Side-chain changes in a minibinder against a Pirin N-terminal domain-containing protein

The target was a Pirin N-terminal domain-containing protein from Alteromonadaceae.

Target sequence: MQIRHAGARGKVNIGWLQSQHSFSFGHYYDANHMGHGPLRVINQDTVQPGGGFAEHGHANMEIISYVLRGGLAHKDSEGNESVIRPGDVQKMTAGTGIRHSEFNHSNSDTVEFLQIWVVPNKKNVAPGYVQQHIPALAEAASELTLIFSEEGRGASLPLYQDADVYAGRLLDNTTWQHELPSSRIGWLQVIEGTALVNGETVAAGDGVAFAPGEQVELSETAGFHALFFDMTAQ

Starting binder sequence: DLRRDIEEWVRENDSVLLDAEDDVTVRIAGEEFTAHFNPSISVPNGLGSFFLRSVKRNRVYRVDIYLEDGELRASAELIEED

In silico complex, binder last:
């Protein structure tokens, strides 16, 4: 495994926006961090009141906003309008093409969120938008919750990629184990708190890339909130 | 400074980048570049954004391809150099 330290991420600060880029994005280029399999973007954004991303277009991308604090207002060319808040699971499928805007919903408070782009395994599908509140994400538990899968199994939402996405808060001093077969790679994105990952310390904003066939063990968790991506190695 | 050479080349060869399904190597003004898709959408009416990394030199350009008044435009910016 390799740790992508939070402080090594690309940084943007332009008044209304602070952003940290785990991978090359915009004006940030790092040849060693172009993505991890189908995972191409993880941006941790803080947006001031009145700030936001004006209408812009996407095609053939699965785009997820995971809100940490505040509310993120979404509006798109397919007629969807919503506010995304902590505990919501949300995805926009760009497919054949979609335009959208994303603004801080509040006139007084900041919004903080992860913007996540996953390359789809099927091109030119109809654009779509899904959002669902998952109460389990608000509570610490002994395991992470599956929030996306290709087939939408269990309570998870479907995703146009061979990827299982887990999210949630772990109880303090919890062990969580996950096996990656040789056909799979993994990415752990730490949002808050600390843990040991295969014996190595990780903290808020850190990412961990796992090679095919690696055992994943979280232990000594403290205030720990994360996303975990189990993805095709292809 | 190869920005203008890159912009001219892209305007004449936009399909090489826009239609590519994977990273490509291109030669511009006698210099080889590897073109990587940049997932950024920072310009209105953008058709695509790419990093052009020099094969032999330590420099990287960001190149945006977009429509302005119905006309294809290219904008190149040097974003990394040793």
């Amino acid at each position: 495994m390799q740790i992508r330290h939070a402080g090594a991420r690309g940084k943007v600060n332009i008044g209304w926006l602070q952003s940290q880029h785990s991978f090359s994005f915009g004006h940030y280029y790092d040849a060693n961090h172009m993505g991890h399999g189908p995972l191409r973007v993880i941006n941790q954004d803080t947006v001031q009141p009145g700030g936001g991303f004006a209408e812009h277009g996407h095609a053939n991308m699965e785009i997820i906003s995971y809100v940490l604090r505040g509310g993120l207002a979404h509006k798109d060319s397919e007629g969807n309008e919503s506010v995304i808040r902590p505990g919501d699971v949300q995805k926009m499928t760009a497919g054949t093409g979609i335009r959208h805007s994303e603004f801080n919903h509040s006139n007084s408070d900041t919004v903080e969120f992860l913007q996540i782009w996953v390359v789809p395994n099927k091109k030119n599908v109809a654009p779509g938008y899904v959002q669902q509140h998952i109460p389990a994400l608000a509570e610490a538990a002994s395991e992470l919750t599956l929030i996306f899968s290709e087939e939408g199994r269990g309570a998870s939402l479907p995703l146009y990629q061979d990827a299982d996405v887990y999210a949630g808060r772990l109880l303090d001093n919890t062990t969580w184990q996950h096996e990656l077969p040789s056909s799979r790679i993994g990415w752990l994105q730490v949002i808050e708190g600390t843990a040991l990952v295969n014996g190595e310390t990780v903290a808020a904003g850190d990412g961990v890339a796992f090679a095919p066939g690696e055992q994943v063990e979280l232990s000594e968790t403290a205030g720990f909130h994360a996303l975990f991506f189990d993805m095709t190695a292809q | 400074d190869l920005r203008r050479d890159i912009e001219e080349w892209v305007r004449e060869n936009d399909s090489v980048l826009l239609d590519a399904e994977d990273d490509v190597t291109v030669r511009i003004a006698g210099e080889e570049f590897t073109a990587h898709f940049n997932p950024s959408i920072s310009v209105p009416n953008g058709l695509g954004s790419f990093f052009l990394r020099s094969v032999k030199r330590n420099r990287v350009y960001r190149v945006d391809i977009y429509l302005e008044d119905g006309e294809l435009r290219a904008s190149a910016e040097l974003i990394e150099e040793d």

Every structure and every verdict on binding below came from computation, and none was measured in an experiment.

Round 1 changed the binder's Ser40 to Asp, in a loop where the serine rested against target Phe25. Given this change, the variant was expected to surpass the starting design in binding the target. Asp40 kept the contact with Phe25 and also reached target Gly26, while binder Arg62 lost its hydrogen bond to target His27. The slightly longer side chain may have fitted the target loop more closely, or its negative charge may have suited the surroundings. This variant became the parent, the design on which further changes were made.

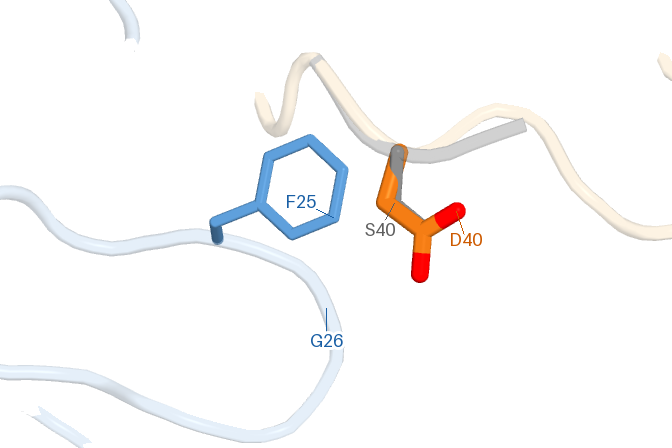
Binder Ser40 to Asp beside target Phe25 and Gly26, with the old side chain in gray, the new one in orange and target residues in blue. Only one of the repeated predictions is pictured each time, with dashes for its possible hydrogen bonds; some don't hold up in repeat predictions, and the text doesn't count them.

Round 2 changed binder Arg53 to Leu in strand 3 and Ile79 to Leu in strand 5. The arginine had lain against target Tyr29 and the isoleucine against target His27. Applied to the parent, the pair was predicted to be about neutral for binding. Leu53 only grazed Tyr29, while Leu79 maintained the contact with His27. One aliphatic side chain could probably stand in for another at position 79, although offsetting effects of the two changes could not be excluded. Neither was kept.

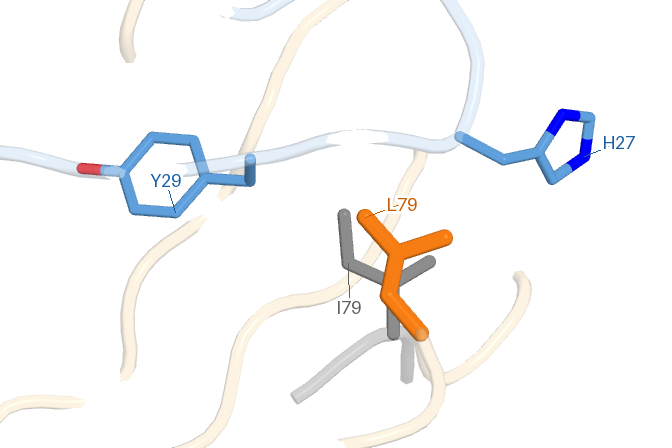
Binder Ile79 to Leu, shown with target His27 and Tyr29.

Round 3 made two changes in binder loops, Glu21 to Leu and Asn38 to Phe. The glutamate had formed a salt bridge with target Lys123, and the asparagine had touched target Gly26 and hydrogen-bonded to its backbone. If the binder took on both, its engagement with the target was expected to be severely impaired. The variant could not be placed reliably on the target, so no new contacts could be read. Neither hydrophobic side chain could reproduce the polar interaction it replaced, and either loss might have been responsible. The parent stayed as it was.

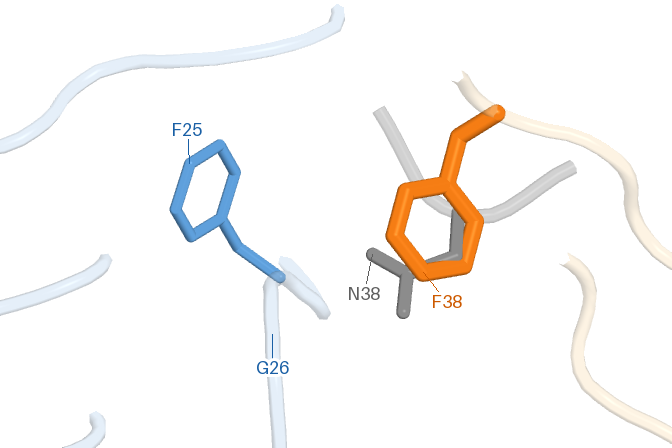
Binder Asn38 to Phe near target Phe25 and Gly26, with the variant laid onto the parent's pose.

Round 4 changed binder Asp40, which sat against target Phe25 and Gly26, to Lys. Were the binder to take on this change, the predicted result would be a large loss of binding. The modelling gave no trustworthy arrangement of the complex. Lysine reversed the charge and lengthened the side chain, and either could have been unwelcome at a site that included the target's positively charged Arg40. The binder kept Asp40.

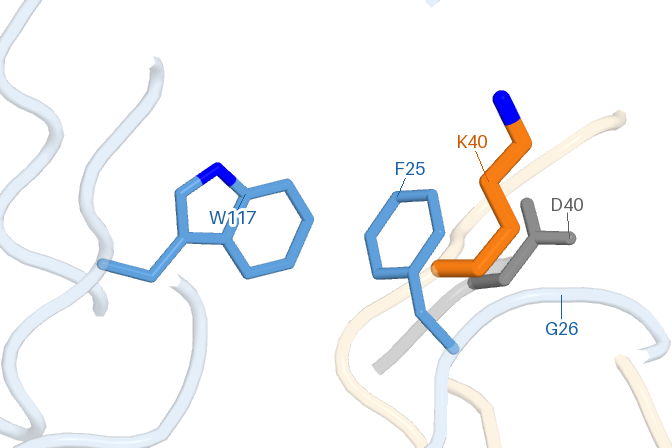
Binder Asp40 to Lys, shown with target Phe25, Gly26 and Trp117.

Round 5 changed binder Ile79, the strand 5 residue lying against target His27, to Glu. With glutamate there, the variant was expected to fall far short of the parent in binding. Glu79 still touched His27 and now hydrogen-bonded to it, but binder Glu77 lost its own bond to that histidine, and binder Phe51 lost contact with target Met34. The new carboxylate may simply have competed with its neighbor for the same partner, at the cost of a useful nonpolar surface. Ile79 was retained.

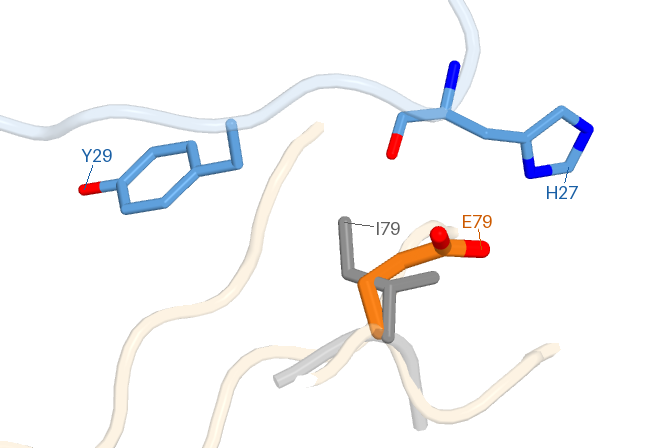
Binder Ile79 to Glu beside target His27 and Tyr29.

Round 6 combined binder Glu21 to Lys with Ile79 to Tyr, replacing the salt-bridge partner of target Lys123 and the aliphatic neighbor of target His27. Applied to the parent, these changes were predicted to strongly disfavor binding. Lys21 found no lasting partner, whereas Tyr79 touched target His27 and Tyr29 and hydrogen-bonded to the His27 backbone. New backbone hydrogen bonds joined binder Leu18 and Asp19 to target Lys123, and binder Pro39 to target Gly26. However, binder Asp40 and Phe51 both came away from target Phe25, and Phe51 also left target Ser24. The added bonds apparently did not repay the lost packing and salt bridge, though the two changes could not be judged separately. Both were dropped.

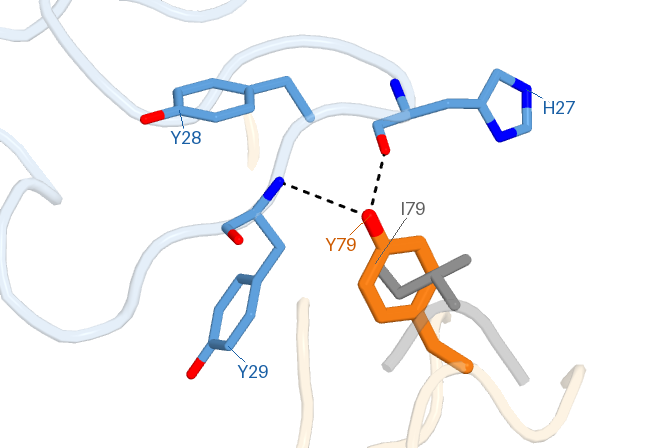
Binder Ile79 to Tyr, shown with target His27, Tyr28 and Tyr29.

Round 7 changed binder Glu80 to Gln, at a strand 5 position that only brushed target Tyr29. If the binder took on this change, its engagement with the target was expected to be enhanced. Gln80 made the same glancing contact, so the contacts did not explain the gain. One possibility was that a neutral amide was easier than a charged group to hold at the rim of the interface. The variant, carrying Asp40 and Gln80, became the parent.

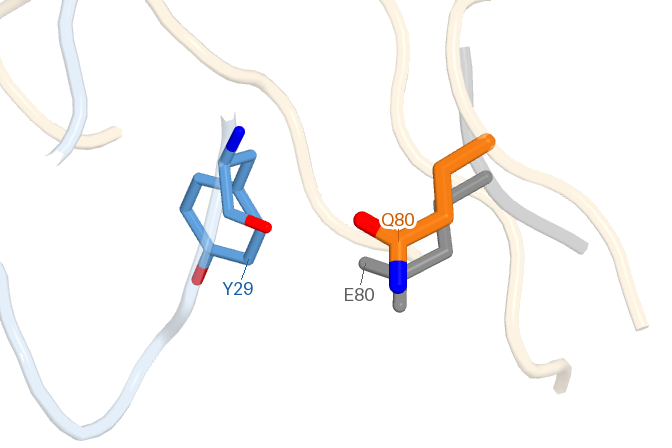
Binder Glu80 to Gln near target Tyr29.

Round 8 changed binder Asn38, the loop residue hydrogen-bonded to the backbone of target Gly26, to Tyr. Were the binder to adopt it, the modelled result would be a steep drop in binding. Tyr38 lost that bond and instead pressed against target Ser24, Phe25, Val41 and Trp117. The binder shifted, its Phe37 losing a backbone hydrogen bond to target Arg40 and its Pro39 parting from target Phe25 and Arg40. The large ring seemed to have made room for itself by displacing the rest of the loop. The parent kept Asn38.

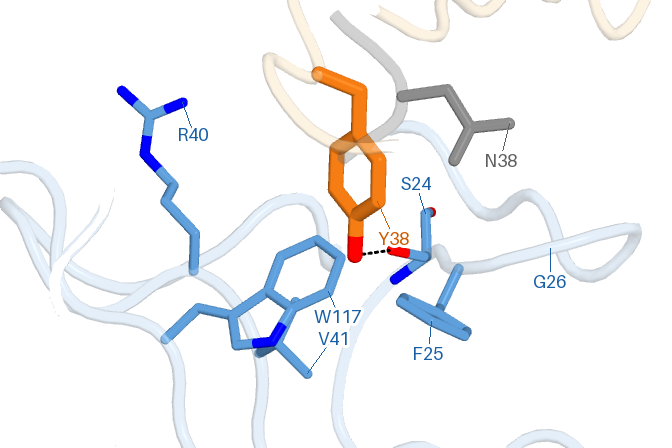
Binder Asn38 to Tyr among target Ser24, Phe25, Gly26, Arg40, Val41 and Trp117.

Round 9 changed binder Ile79, still in contact with target His27, to His. Given this change, the variant was expected to bind far less well than the parent. His79 touched His27 and hydrogen-bonded to its backbone, and binder Arg62 also bonded to His27. Binder Glu21 and Ile41 gained contacts with target Lys123 and His56, respectively. Yet binder Asp40 and Phe51 again lost target Phe25, and Phe51 lost target Gly26 too. The resemblance to round 6 suggested that a polar ring at position 79 drew the binder away from more valuable packing. The change was set aside.

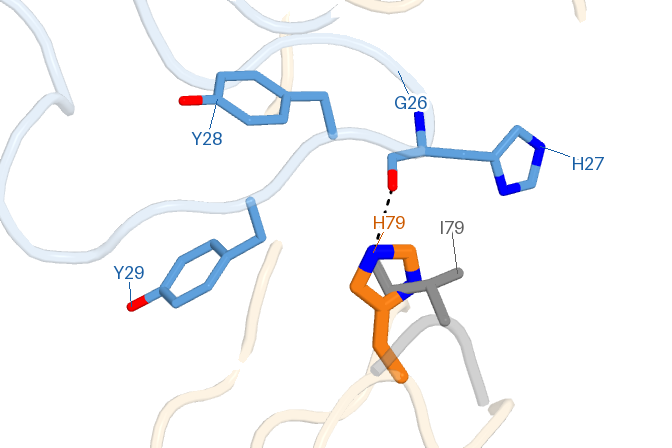
Binder Ile79 to His, shown with target Gly26, His27, Tyr28 and Tyr29.

Round 10 changed binder Asp40, in the loop against target Phe25 and Gly26, to Trp. Applied to the parent, this was computed to disfavor binding. Trp40 touched the same residues, and binder Arg62 regained its hydrogen bond to target His27, so the contacts offered no clear cause. Together with the serine and lysine variants, the result suggested a preference for a compact, negatively charged side chain. Asp40 stayed.

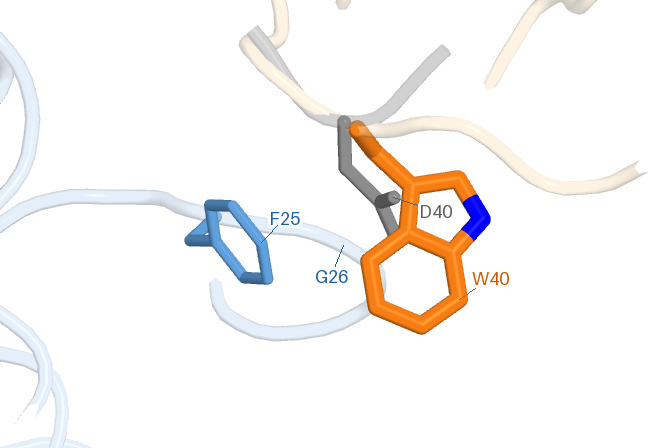
Binder Asp40 to Trp beside target Phe25 and Gly26.

Round 11 changed binder Arg53 to Ile and Arg62 to Glu. Arg53 had leaned on target Tyr29, while Arg62, in strand 4, had lain along target Gly26 and His27. If the binder took on the pair, its engagement was predicted to be impaired. Ile53 kept the Tyr29 contact, and Glu62 touched and hydrogen-bonded to His27 but no longer reached Gly26. Since an aliphatic residue at position 53 had seemed tolerable in round 2, the shortening and charge reversal at position 62 was the likelier cause, though it was not tested alone. Both arginines remained.

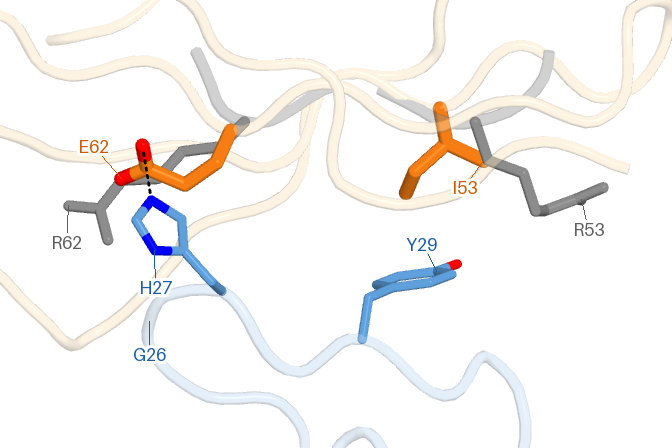
Binder Arg62 to Glu and Arg53 to Ile, shown with target Gly26, His27 and Tyr29.

Round 12 paired binder Asn38 to Ala with Arg53 to Ile. The asparagine had bonded to the backbone of target Gly26, and the arginine had touched target Tyr29. Were the binder to take on both, a large loss of binding would be expected. Ile53 still met Tyr29, but Ala38 made no consistent contact. Binder Pro39 gained a backbone hydrogen bond with Gly26, and binder Ile41 reached target Phe53 and His56. Meanwhile, binder Phe37 and Pro39 lost their hold on target Arg40, and binder Asp40 left target Phe25. The loop had plausibly rearranged without its asparagine anchor, although Ile53 might have contributed. Neither change was carried forward.

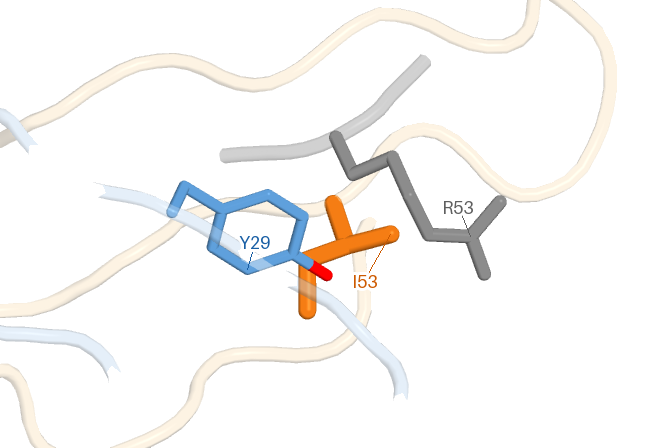
Binder Arg53 to Ile beside target Tyr29.

Round 13 changed binder Arg57, a loop residue with no persistent target contact, to Gly. Given this change, the variant was expected to roughly equal the parent in binding. Gly57 likewise made no lasting contact, so the position probably contributed little to the interface. The parent was left unchanged.

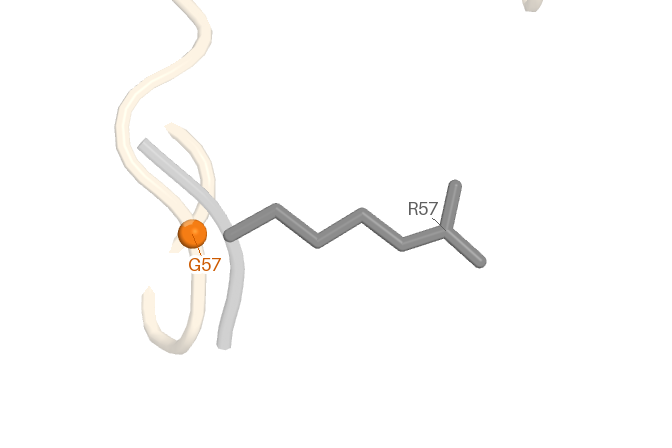
Binder Arg57 to Gly, with no target residue close enough to be drawn.

Round 14 changed binder His36 to Ile and Gln80 to Met. His36, in strand 2, had hydrogen-bonded to target Tyr29 and nestled against both it and target Met34, while Gln80 had only skimmed Tyr29. Applied to the parent, the pair was predicted to weaken binding. Both new side chains touched Tyr29, but position 36 lost the hydrogen bond and the Met34 contact. Extra nonpolar surface apparently did not replace what the histidine supplied, though losing the glutamine could also have mattered. Both changes were discarded.

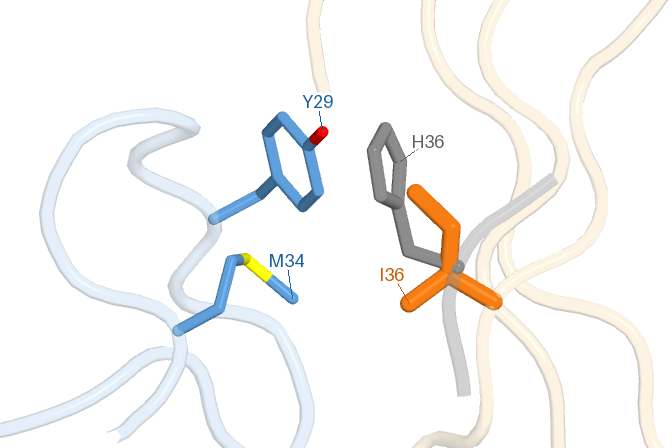
Binder His36 to Ile, shown with target Tyr29 and Met34.

Round 15 changed binder Phe37 to Glu in strand 2 and Phe51 to Trp in strand 3. The backbone of Phe37 had hydrogen-bonded to target Arg40, and Phe51 had spread across target Ser24, Phe25, Gly26, Tyr28, Tyr29 and Met34. If the binder took on both, its engagement was predicted to be enhanced. Glu37 had no stable target contact. Trp51 gave up Tyr28 but stayed against Ser24, Phe25, Tyr29 and Met34, and it hydrogen-bonded to the Gly26 backbone. Binder Gln80 also gained a bond to the backbone of target Tyr29. Tryptophan, with a broad aromatic face and an NH donor that phenylalanine lacks, offered a plausible explanation, but neither change was tested alone. Both entered the parent.

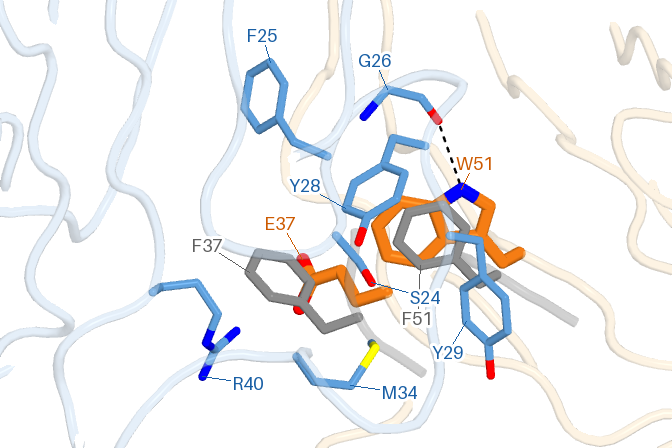
Binder Phe51 to Trp and Phe37 to Glu, shown with target Ser24, Phe25, Gly26, Tyr28, Tyr29, Met34 and Arg40.

Round 16 changed binder Asp14 to Ala in helix 1, where the aspartate had no regular contact with the target. Were the binder to take this on, essentially no change in binding would be expected. Ala14 did not engage the target either, which probably explained the indifference. The parent kept Asp14.

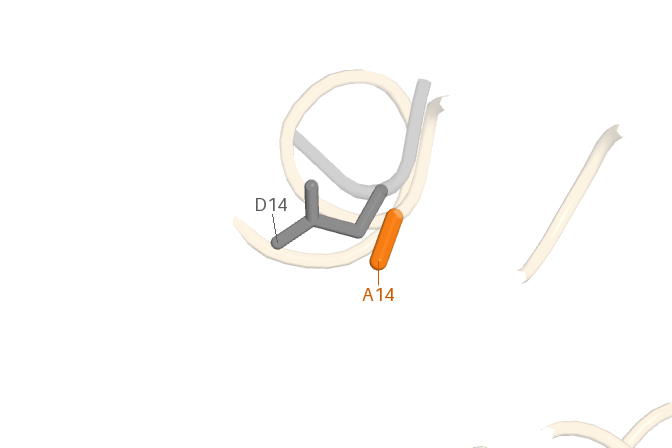
Binder Asp14 to Ala, with no target residue near enough to be shown.

Round 17 changed binder Asn38, which touched target Gly26 and hydrogen-bonded to its backbone, to His. Given this change, the variant was expected to fall far below the parent in binding. His38 preserved both interactions and added contact with target Phe25. However, binder Asp40 traded target Phe25 and Gly26 for Trp117, and binder Arg62 no longer lay against target His27. Keeping the hydrogen bond was apparently not enough when a bulkier ring disturbed the neighboring contacts. Asn38 was retained.

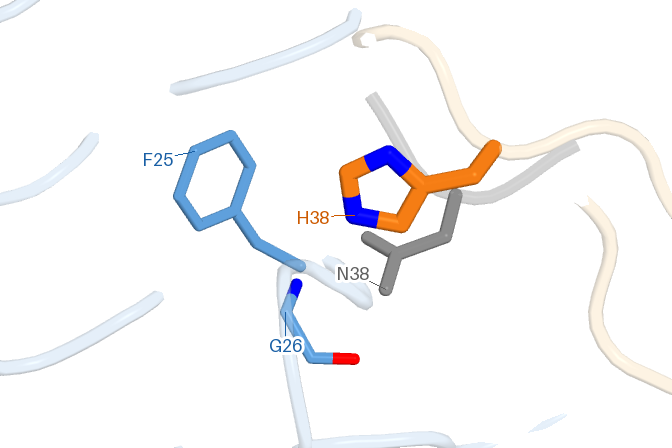
Binder Asn38 to His beside target Phe25 and Gly26.

The best design overall was the parent from round 15, carrying Phe37 to Glu, Ser40 to Asp, Phe51 to Trp and Glu80 to Gln. It was predicted to bind far better than the starting design, and its interface was modelled with confidence.

Final binder sequence: DLRRDIEEWVRENDSVLLDAEDDVTVRIAGEEFTAHENPDISVPNGLGSFWLRSVKRNRVYRVDIYLEDGELRASAELIQED

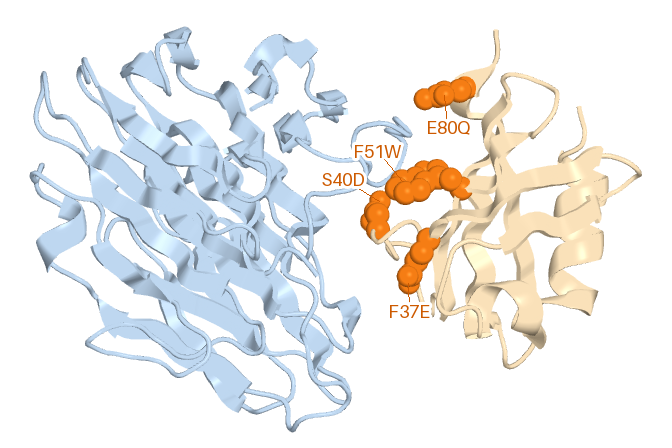
The whole final complex, with the target in pale blue, the binder in pale orange and the side chains that differ from the start as orange spheres.

Taken together, the predictions favored a binder that fitted closely around the target loop from Ser24 to Tyr29. In the binder's own loop, they favored Asn38 as a small hydrogen-bonding partner for the target's Gly26 backbone, and the compact, acidic Asp40 against target Phe25 and Gly26. Between them, binder Pro39, which was never varied, met target Phe25, Val41 and Trp117. On the strands, the preferred design had a large aromatic residue at position 51, with Trp favored in the company of Glu37, an aliphatic residue at position 79 against target His27, and neutral Gln rather than Glu at position 80. Binder His36 beside target Tyr29 and Arg62 along target Gly26 and His27 appeared worth keeping, though that evidence came from paired changes. Binder Val60 and Glu77 made untested contacts with target Tyr29 and His27, respectively, while positions 14, 57 and perhaps 53 were tolerant.

The predictions argued against rings at binder position 38 and probably alanine there too, against Lys or Trp at position 40, and against charged residues or polar rings at position 79. They also repeatedly disfavored variants that gained new hydrogen bonds while giving up the existing packing around target Phe25.